The site on this target, a STAS domain-containing protein from Streptomyces, poses a problem of mixed chemistry. Its largely helical surface sets leucines, valines and a tyrosine among serines, threonines and glutamines. A binder has to cover the greasy parts without stranding polar groups that would otherwise bond to water.

The target sequence: MTSPTSQDSSPGSLPVITPHGEFDYQTVPLLQTQIDTAVAIHGGVILDATDIAFTDSVFLTMLLATHQRSRLRIVNPSPKLARLLSTYGVDQVLHIYPTVHAARNA

The starting design, an 87-residue minibinder: PTKEEATESVISIYDILKYMLNSIKEKLKDKEDKLEAVRDLRLVIKKFGELIEENAKIADKEVAEEYLQLLKDLRKELEEWHKEILN

Co-folded model of the target and the binder:
Amino acid sequence: MTSPTSQDSSPGSLPVITPHGEFDYQTVPLLQTQIDTAVAIHGGVILDATDIAFTDSVFLTMLLATHQRSRLRIVNPSPKLARLLSTYGVDQVLHIYPTVHAARNA
Amino acid sequence: PTKEEATESVISIYDILKYMLNSIKEKLKDKEDKLEAVRDLRLVIKKFGELIEENAKIADKEVAEEYLQLLKDLRKELEEWHKEILN
Repeated sequence: MTSPTSQDSSPGSLPVITPHGEFDYQTVPLLQTQIDTAVAIHGGVILDATDIAFTDSVFLTMLLATHQRSRLRIVNPSPKLARLLSTYGVDQVLHIYPTVHAARNA
Repeated sequence: PTKEEATESVISIYDILKYMLNSIKEKLKDKEDKLEAVRDLRLVIKKFGELIEENAKIADKEVAEEYLQLLKDLRKELEEWHKEILN
């Protein structure tokens, strides 16, 4: 049976991407490719930010672009990332959760 | 994207950019932090402005015209704030 496409992406069906390390101009494109693939297949992604060590405005731009075009849920950003998001006021725009479990049940 | 989707994107992208500018103006106090934020936001506005312009080609005509003007105003507002920081 071929199910019709739902307008809502179920959070429980979204893949979890768990990046590690530092993300800057050189490394963001690889993560972007993973995210783009998940969005194309599933309509969204859960980004587990627990082990993201370094970010800058390039990373922020990627998050916002993904949010604009899909269902993005961000889990457990580091204090440094959380501060960056708060400084730009986008923590009130982005969907941020303390755990993957919370992101799936939202 | 559909016309409705493009219209919603133009509005939401602009709102994000406006929130960002308002937030850094309110929260940053140190001159060097402000200058760094101006540089960073200029790049974000350039990237997202391109998205607004692309979606505006498909969006509702009245909304597209309004938000293209708002985008111009936002760029001007950022540069005016930059001048204030330097004074």

The binder faced the site with its first two helices. Each variant was made from the best design so far, the template, and compared with it. Every structure and every effect on binding described here came from computation, with nothing measured at the bench.

## Variant 1: position 20

The first change was M to D at position 20, on the binder's first helix, where methionine lay against the target's L64, Y88 and V90. Per the model, aspartate probably lowered affinity sharply. No reliable bound arrangement emerged, plausibly because a carboxylate gives up its water reluctantly and this hydrophobic patch offered little in return.

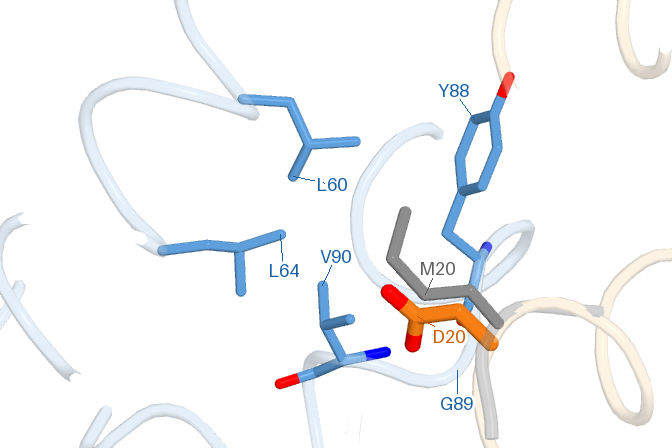
M to D at position 20, overlaid on the template's pose, with the old side chain gray, the new one orange and target residues including L64, Y88 and V90 blue. In every panel, a dashed line is a polar contact in that particular model; some don't hold up in repeat predictions, and the text doesn't count them.

## Variant 2: position 23

One turn along came S to F at position 23. The serine touched target Y88 and hydrogen-bonded to the backbone of T87 and G89. Following the change, predicted binding was reduced, and the binder's placement became uncertain. Phenylalanine has no hydroxyl to make those bonds, which was the likely cost.

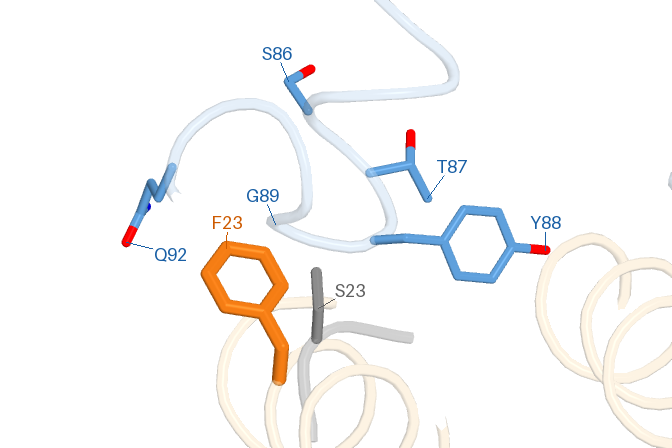
S to F at position 23, beside target T87, Y88 and G89.

## Variant 3: position 20

M to L at position 20 offered target L64, Y88 and V90 a different hydrophobic partner. Carrying leucine, the binder was expected to attach far less firmly, and it found no convincing pose. Greasiness alone was apparently insufficient; the patch may suit the reach and flexibility of an unbranched chain.

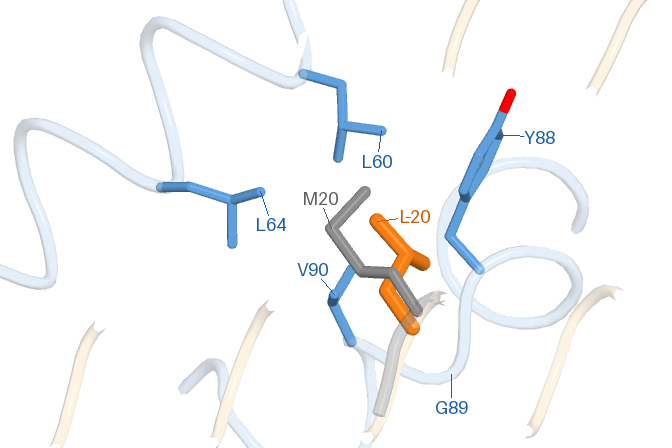
M to L at position 20, overlaid on the template's pose, near target L64, Y88 and V90.

## Variant 4: position 23

S to A at position 23 removed only the hydroxyl that bonded to the target backbone at T87 and G89. Frankly, the prediction looked like a long step backward. The complex could not be placed with confidence. Since alanine is too small to crowd anything, the missing hydrogen bonds were the natural suspect.

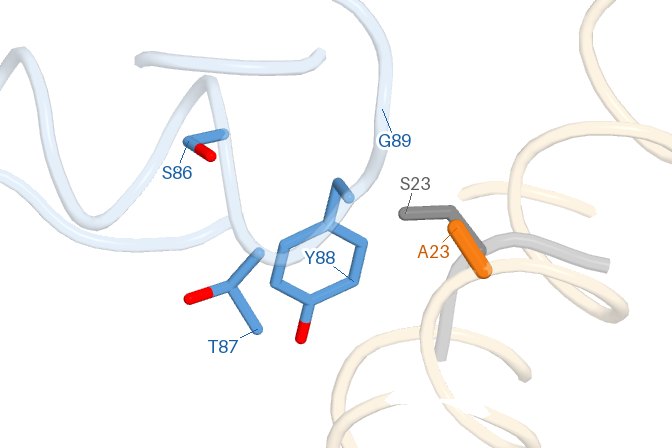
S to A at position 23, with target S86 through G89.

## Variant 5: position 20

M to K at position 20 put another long, unbranched side chain where methionine met target L64, Y88 and V90. Once it was made, the modelled interaction was badly undermined, leaving no dependable structure. Lysine has the reach, but presumably brought its charged tip into nonpolar surroundings.

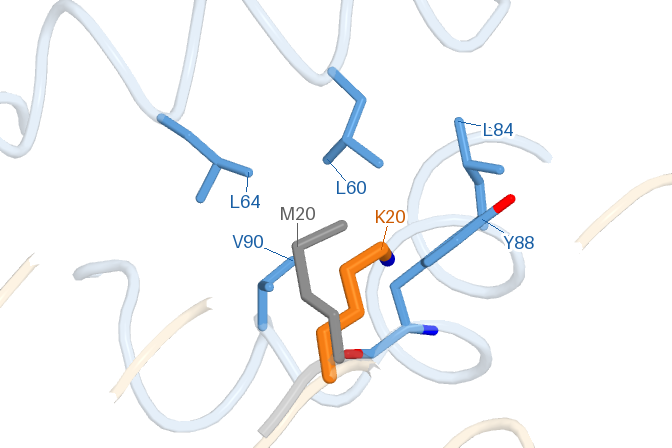
M to K at position 20, overlaid on the template's pose, near target L64, Y88 and V90.

## Variant 6: position 41

On the binder's second helix, L to R at position 41 replaced a leucine that only grazed target Y88. By the calculation, arginine probably cost a great deal of affinity. No clear docking remained. So light a contact hardly explains this, though a large charged group might have disturbed the binder's own packing.

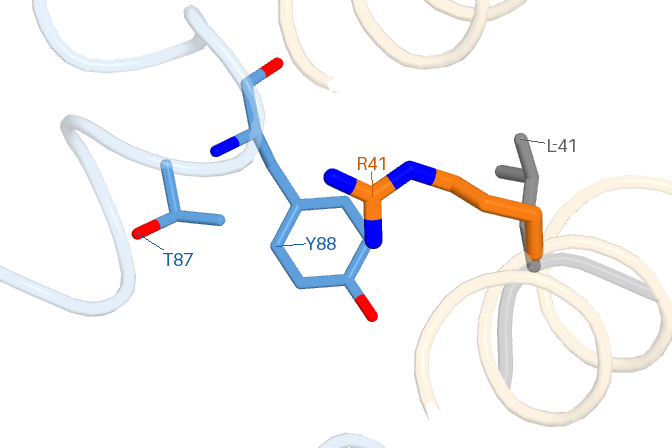
L to R at position 41, overlaid on the template's pose, by target T87 and Y88.

## Variant 7: position 37

A to L at position 37 enlarged a second-helix residue that just reached target Y88. After this change, computed binding was weaker. The leucine settled against target T87 and Y88, but binder I24 and L28 both lost touch with T87. The added bulk seemed to win its contacts by displacing its neighbours.

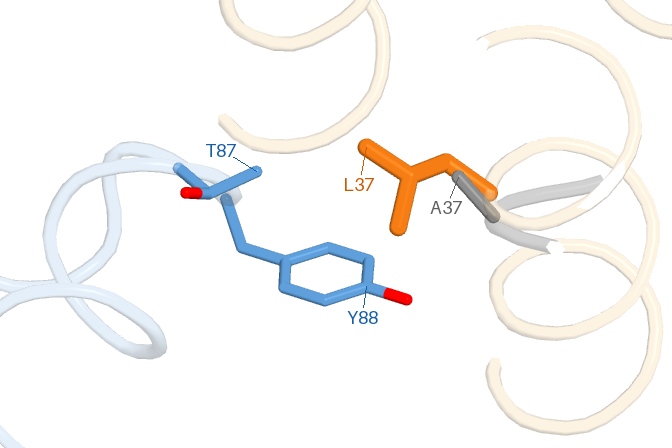
A to L at position 37, beside target T87 and Y88.

## Variant 8: position 23

S to E at position 23 put an acid in place of the serine bonded to the backbone of target T87 and G89. With glutamate, the binder was predicted to hold much less firmly, and its pose was unresolved. A carboxylate cannot donate hydrogen bonds, so this result, like those for alanine and phenylalanine, suggested a need for the small hydroxyl.

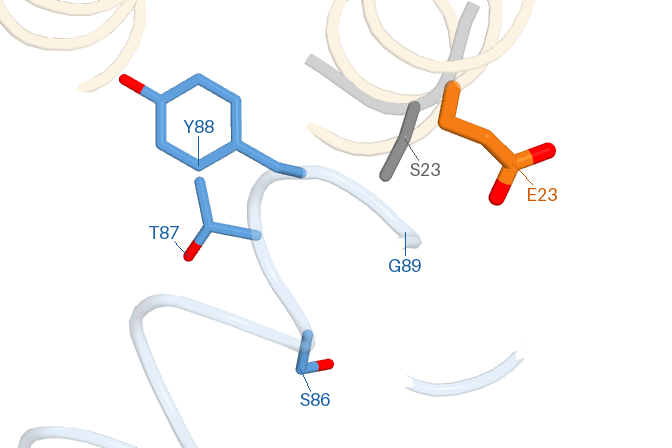
S to E at position 23, with target S86 through G89.

## Variant 9: position 48

F to L at position 48 exchanged a second-helix ring, resting on target L64 and A65, for a smaller aliphatic group. In the model, this looked like an improvement. Leucine kept both partners and added T61, while binder Y19 and K27 gained packing against target G89 and T87, respectively. Losing the ring may have let the binder seat more closely. This variant became the template.

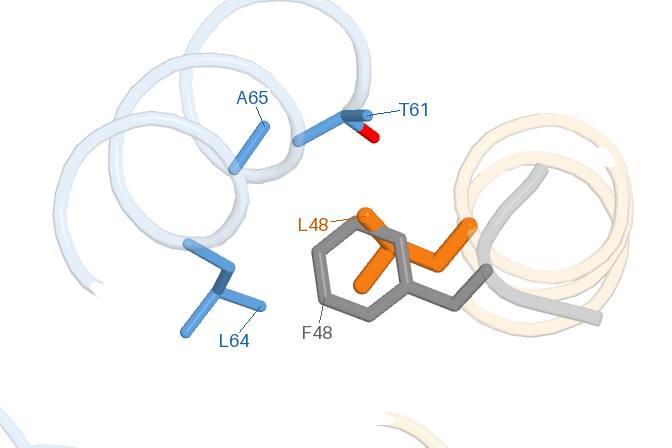
F to L at position 48, with target T61, L64 and A65.

## Variant 10: position 24

I to A at position 24 trimmed a first-helix side chain lying against target T87 and Y88. With that done, the predicted interaction was greatly strengthened. Alanine retained only Y88, but binder A37 and D40 now pressed on that tyrosine too, and L43 met target S57, although I16 left target Q68. The isoleucine had probably propped the surfaces apart. Alanine joined L48 in the template.

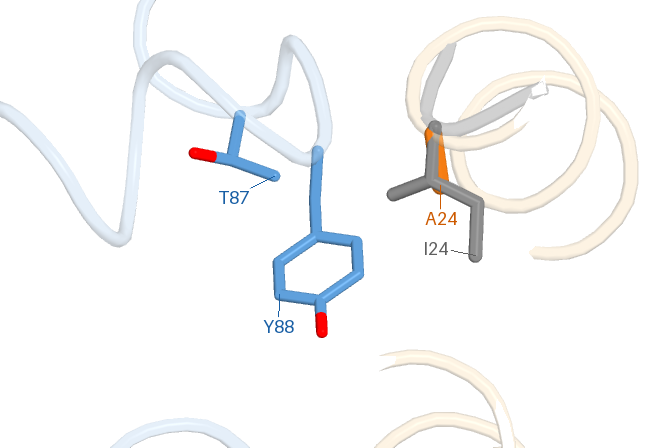
I to A at position 24, beside target T87 and Y88.

## Variant 11: position 43

L to Y at position 43 altered a second-helix residue in contact with target S57 and V58. According to the model, tyrosine probably boosted affinity. It held both contacts and extended to T61, so the ring may have covered this partly polar stretch of helix more fully. The change was carried forward with A24 and L48.

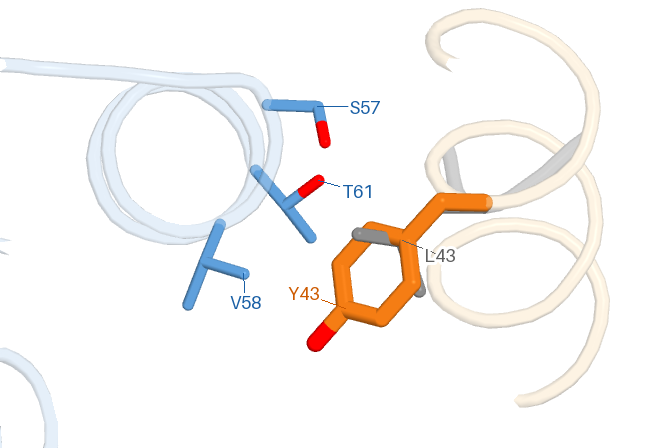
L to Y at position 43, with target S57, V58 and T61.

## Variant 12: position 41

L to R at position 41 recurred in the updated template, where the leucine now rested against target Y88. Following the change, predicted binding fell steeply, with no trustworthy pose. Both backgrounds thus rejected arginine, suggesting that a long, charged side chain fits poorly in the packing beside that ring.

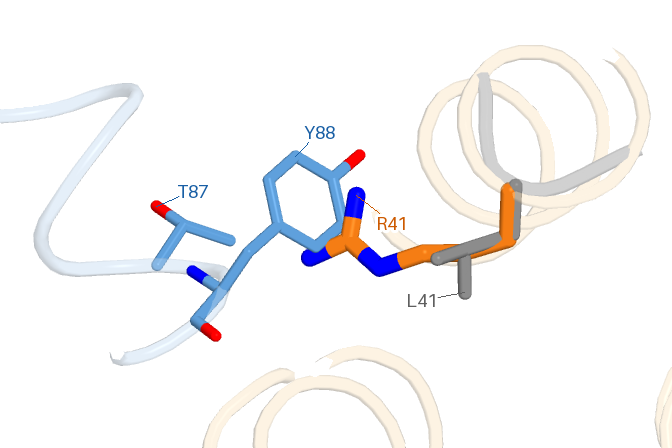
L to R at position 41, overlaid on the template's pose, by target T87 and Y88.

## Variant 13: position 40

D to Q at position 40 lengthened and neutralized a second-helix residue that touched target S57 and Y88 and hydrogen-bonded to the latter. Bearing glutamine, the binder was expected to attach less firmly. The amide bonded to both the side chain and backbone of S57 but abandoned Y88. Its extra length may have fitted awkwardly, despite the new bonds.

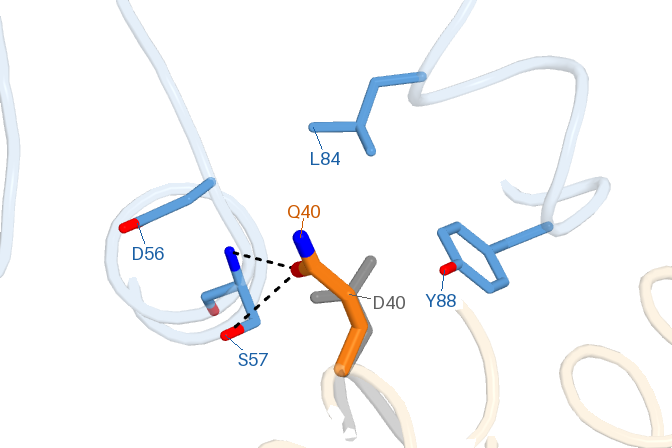
D to Q at position 40, among target D56, S57, L84 and Y88.

## Variant 14: position 40

D to S at position 40 instead shortened the residue bridging target S57 and Y88. The computed result looked like a wash, and the template kept aspartate. Serine only brushed those two residues, so the bond to Y88 appeared dispensable, and its loss alone was unlikely to explain the glutamine result.

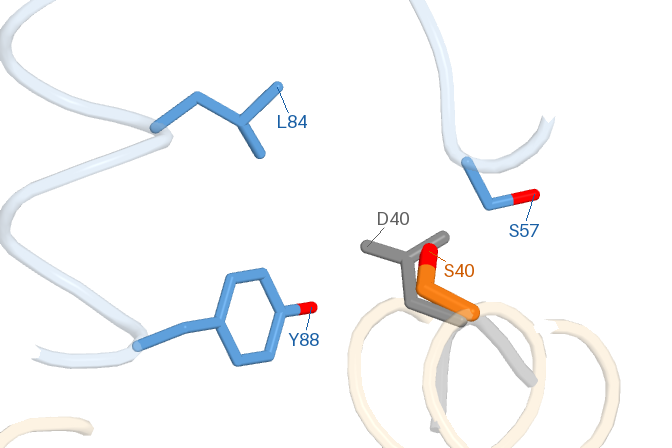
D to S at position 40, with target S57, L84 and Y88.

## Variant 15: position 44

V to D at position 44 replaced a second-helix valine in glancing contact with target S57, L60, T61 and L64. Once aspartate was in, the modelled interaction was severely weakened and no credible complex formed. Although loosely packed, this position may be too sheltered from water to accept a charge.

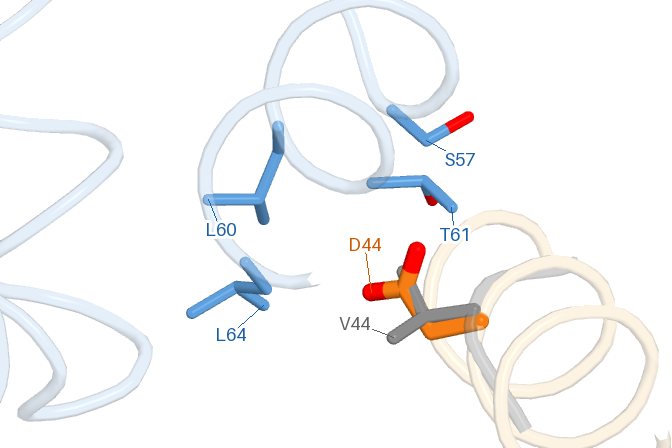
V to D at position 44, overlaid on the template's pose, facing target S57, L60, T61 and L64.

## Variant 16: position 20

M to V at position 20 shortened the side chain spanning target L64, Y88 and V90. Per the model, affinity probably dropped. Valine reached only Y88, while binder I16 picked up target L64 and Y19 bonded to the backbone of target G89. Methionine's reach again seemed important. The penalty was milder than leucine's, but the templates differed, so the two cannot be ranked directly.

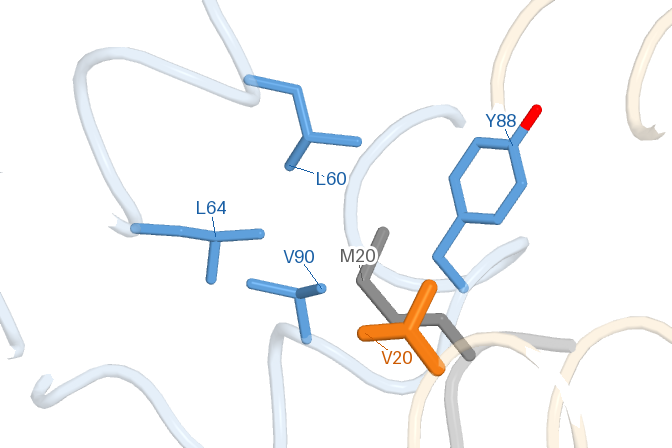
M to V at position 20, with target L60, L64, Y88 and V90.

## Variant 17: position 43

Y to F at position 43 took the hydroxyl off the ring lying over target S57, V58 and T61. Afterwards, predicted binding was much reduced. Phenylalanine turned up against target Q92 and V93, and binder L51 lost target A65, implying a different pose. The contacts do not explain that shift: the tyrosine showed no hydrogen bond to the target, and leucine had managed without a hydroxyl.

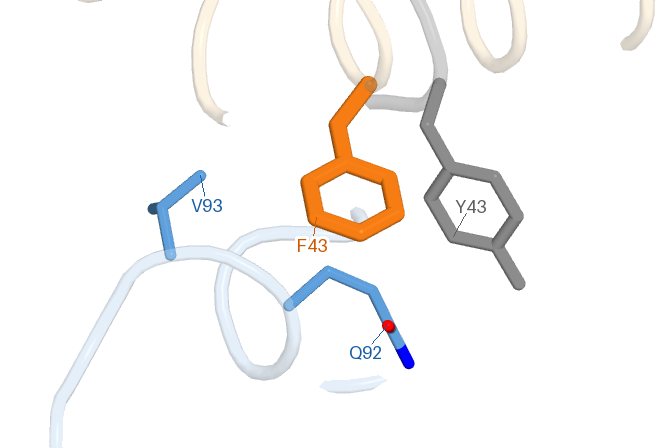
Y to F at position 43, with the old binder laid onto the new pose, near target Q92 and V93.

## What the target wants

The best design was variant 11, predicted to bind far better than the start. It combined F to L at position 48, I to A at position 24 and L to Y at position 43.

Its sequence: PTKEEATESVISIYDILKYMLNSAKEKLKDKEDKLEAVRDLRYVIKKLGELIEENAKIADKEVAEEYLQLLKDLRKELEEWHKEILN

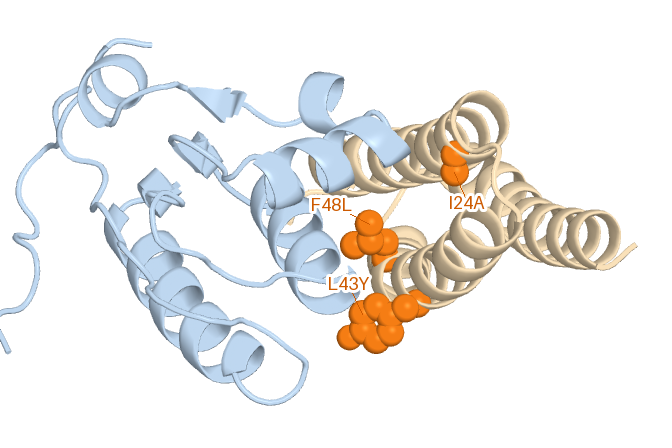
The final complex, with the target pale blue, the binder pale orange and side chains that differ from the start as orange spheres.

In this confidently modelled interface, binder M20, S23, A24, A37, D40 and L41 surrounded target Y88. The predictions favored methionine at 20 to span the hydrophobic patch and serine at 23 to bond with the target backbone on either side of that tyrosine. They preferred alanine at 24 and 37, apparently to allow a close approach, and accepted either aspartate or serine at 40.

Along the target helix from S57 to A65, the predictions favored a binder with tyrosine at 43, valine at 44 and leucine at 48. They argued against the charged residues tried at 20, 23, 41 and 44, branched substitutes for M20, loss of the S23 hydroxyl, glutamine at 40 and phenylalanine at 43 or 48. Around target Y88 especially, they discouraged bulk that gains its own contacts at the expense of its neighbours.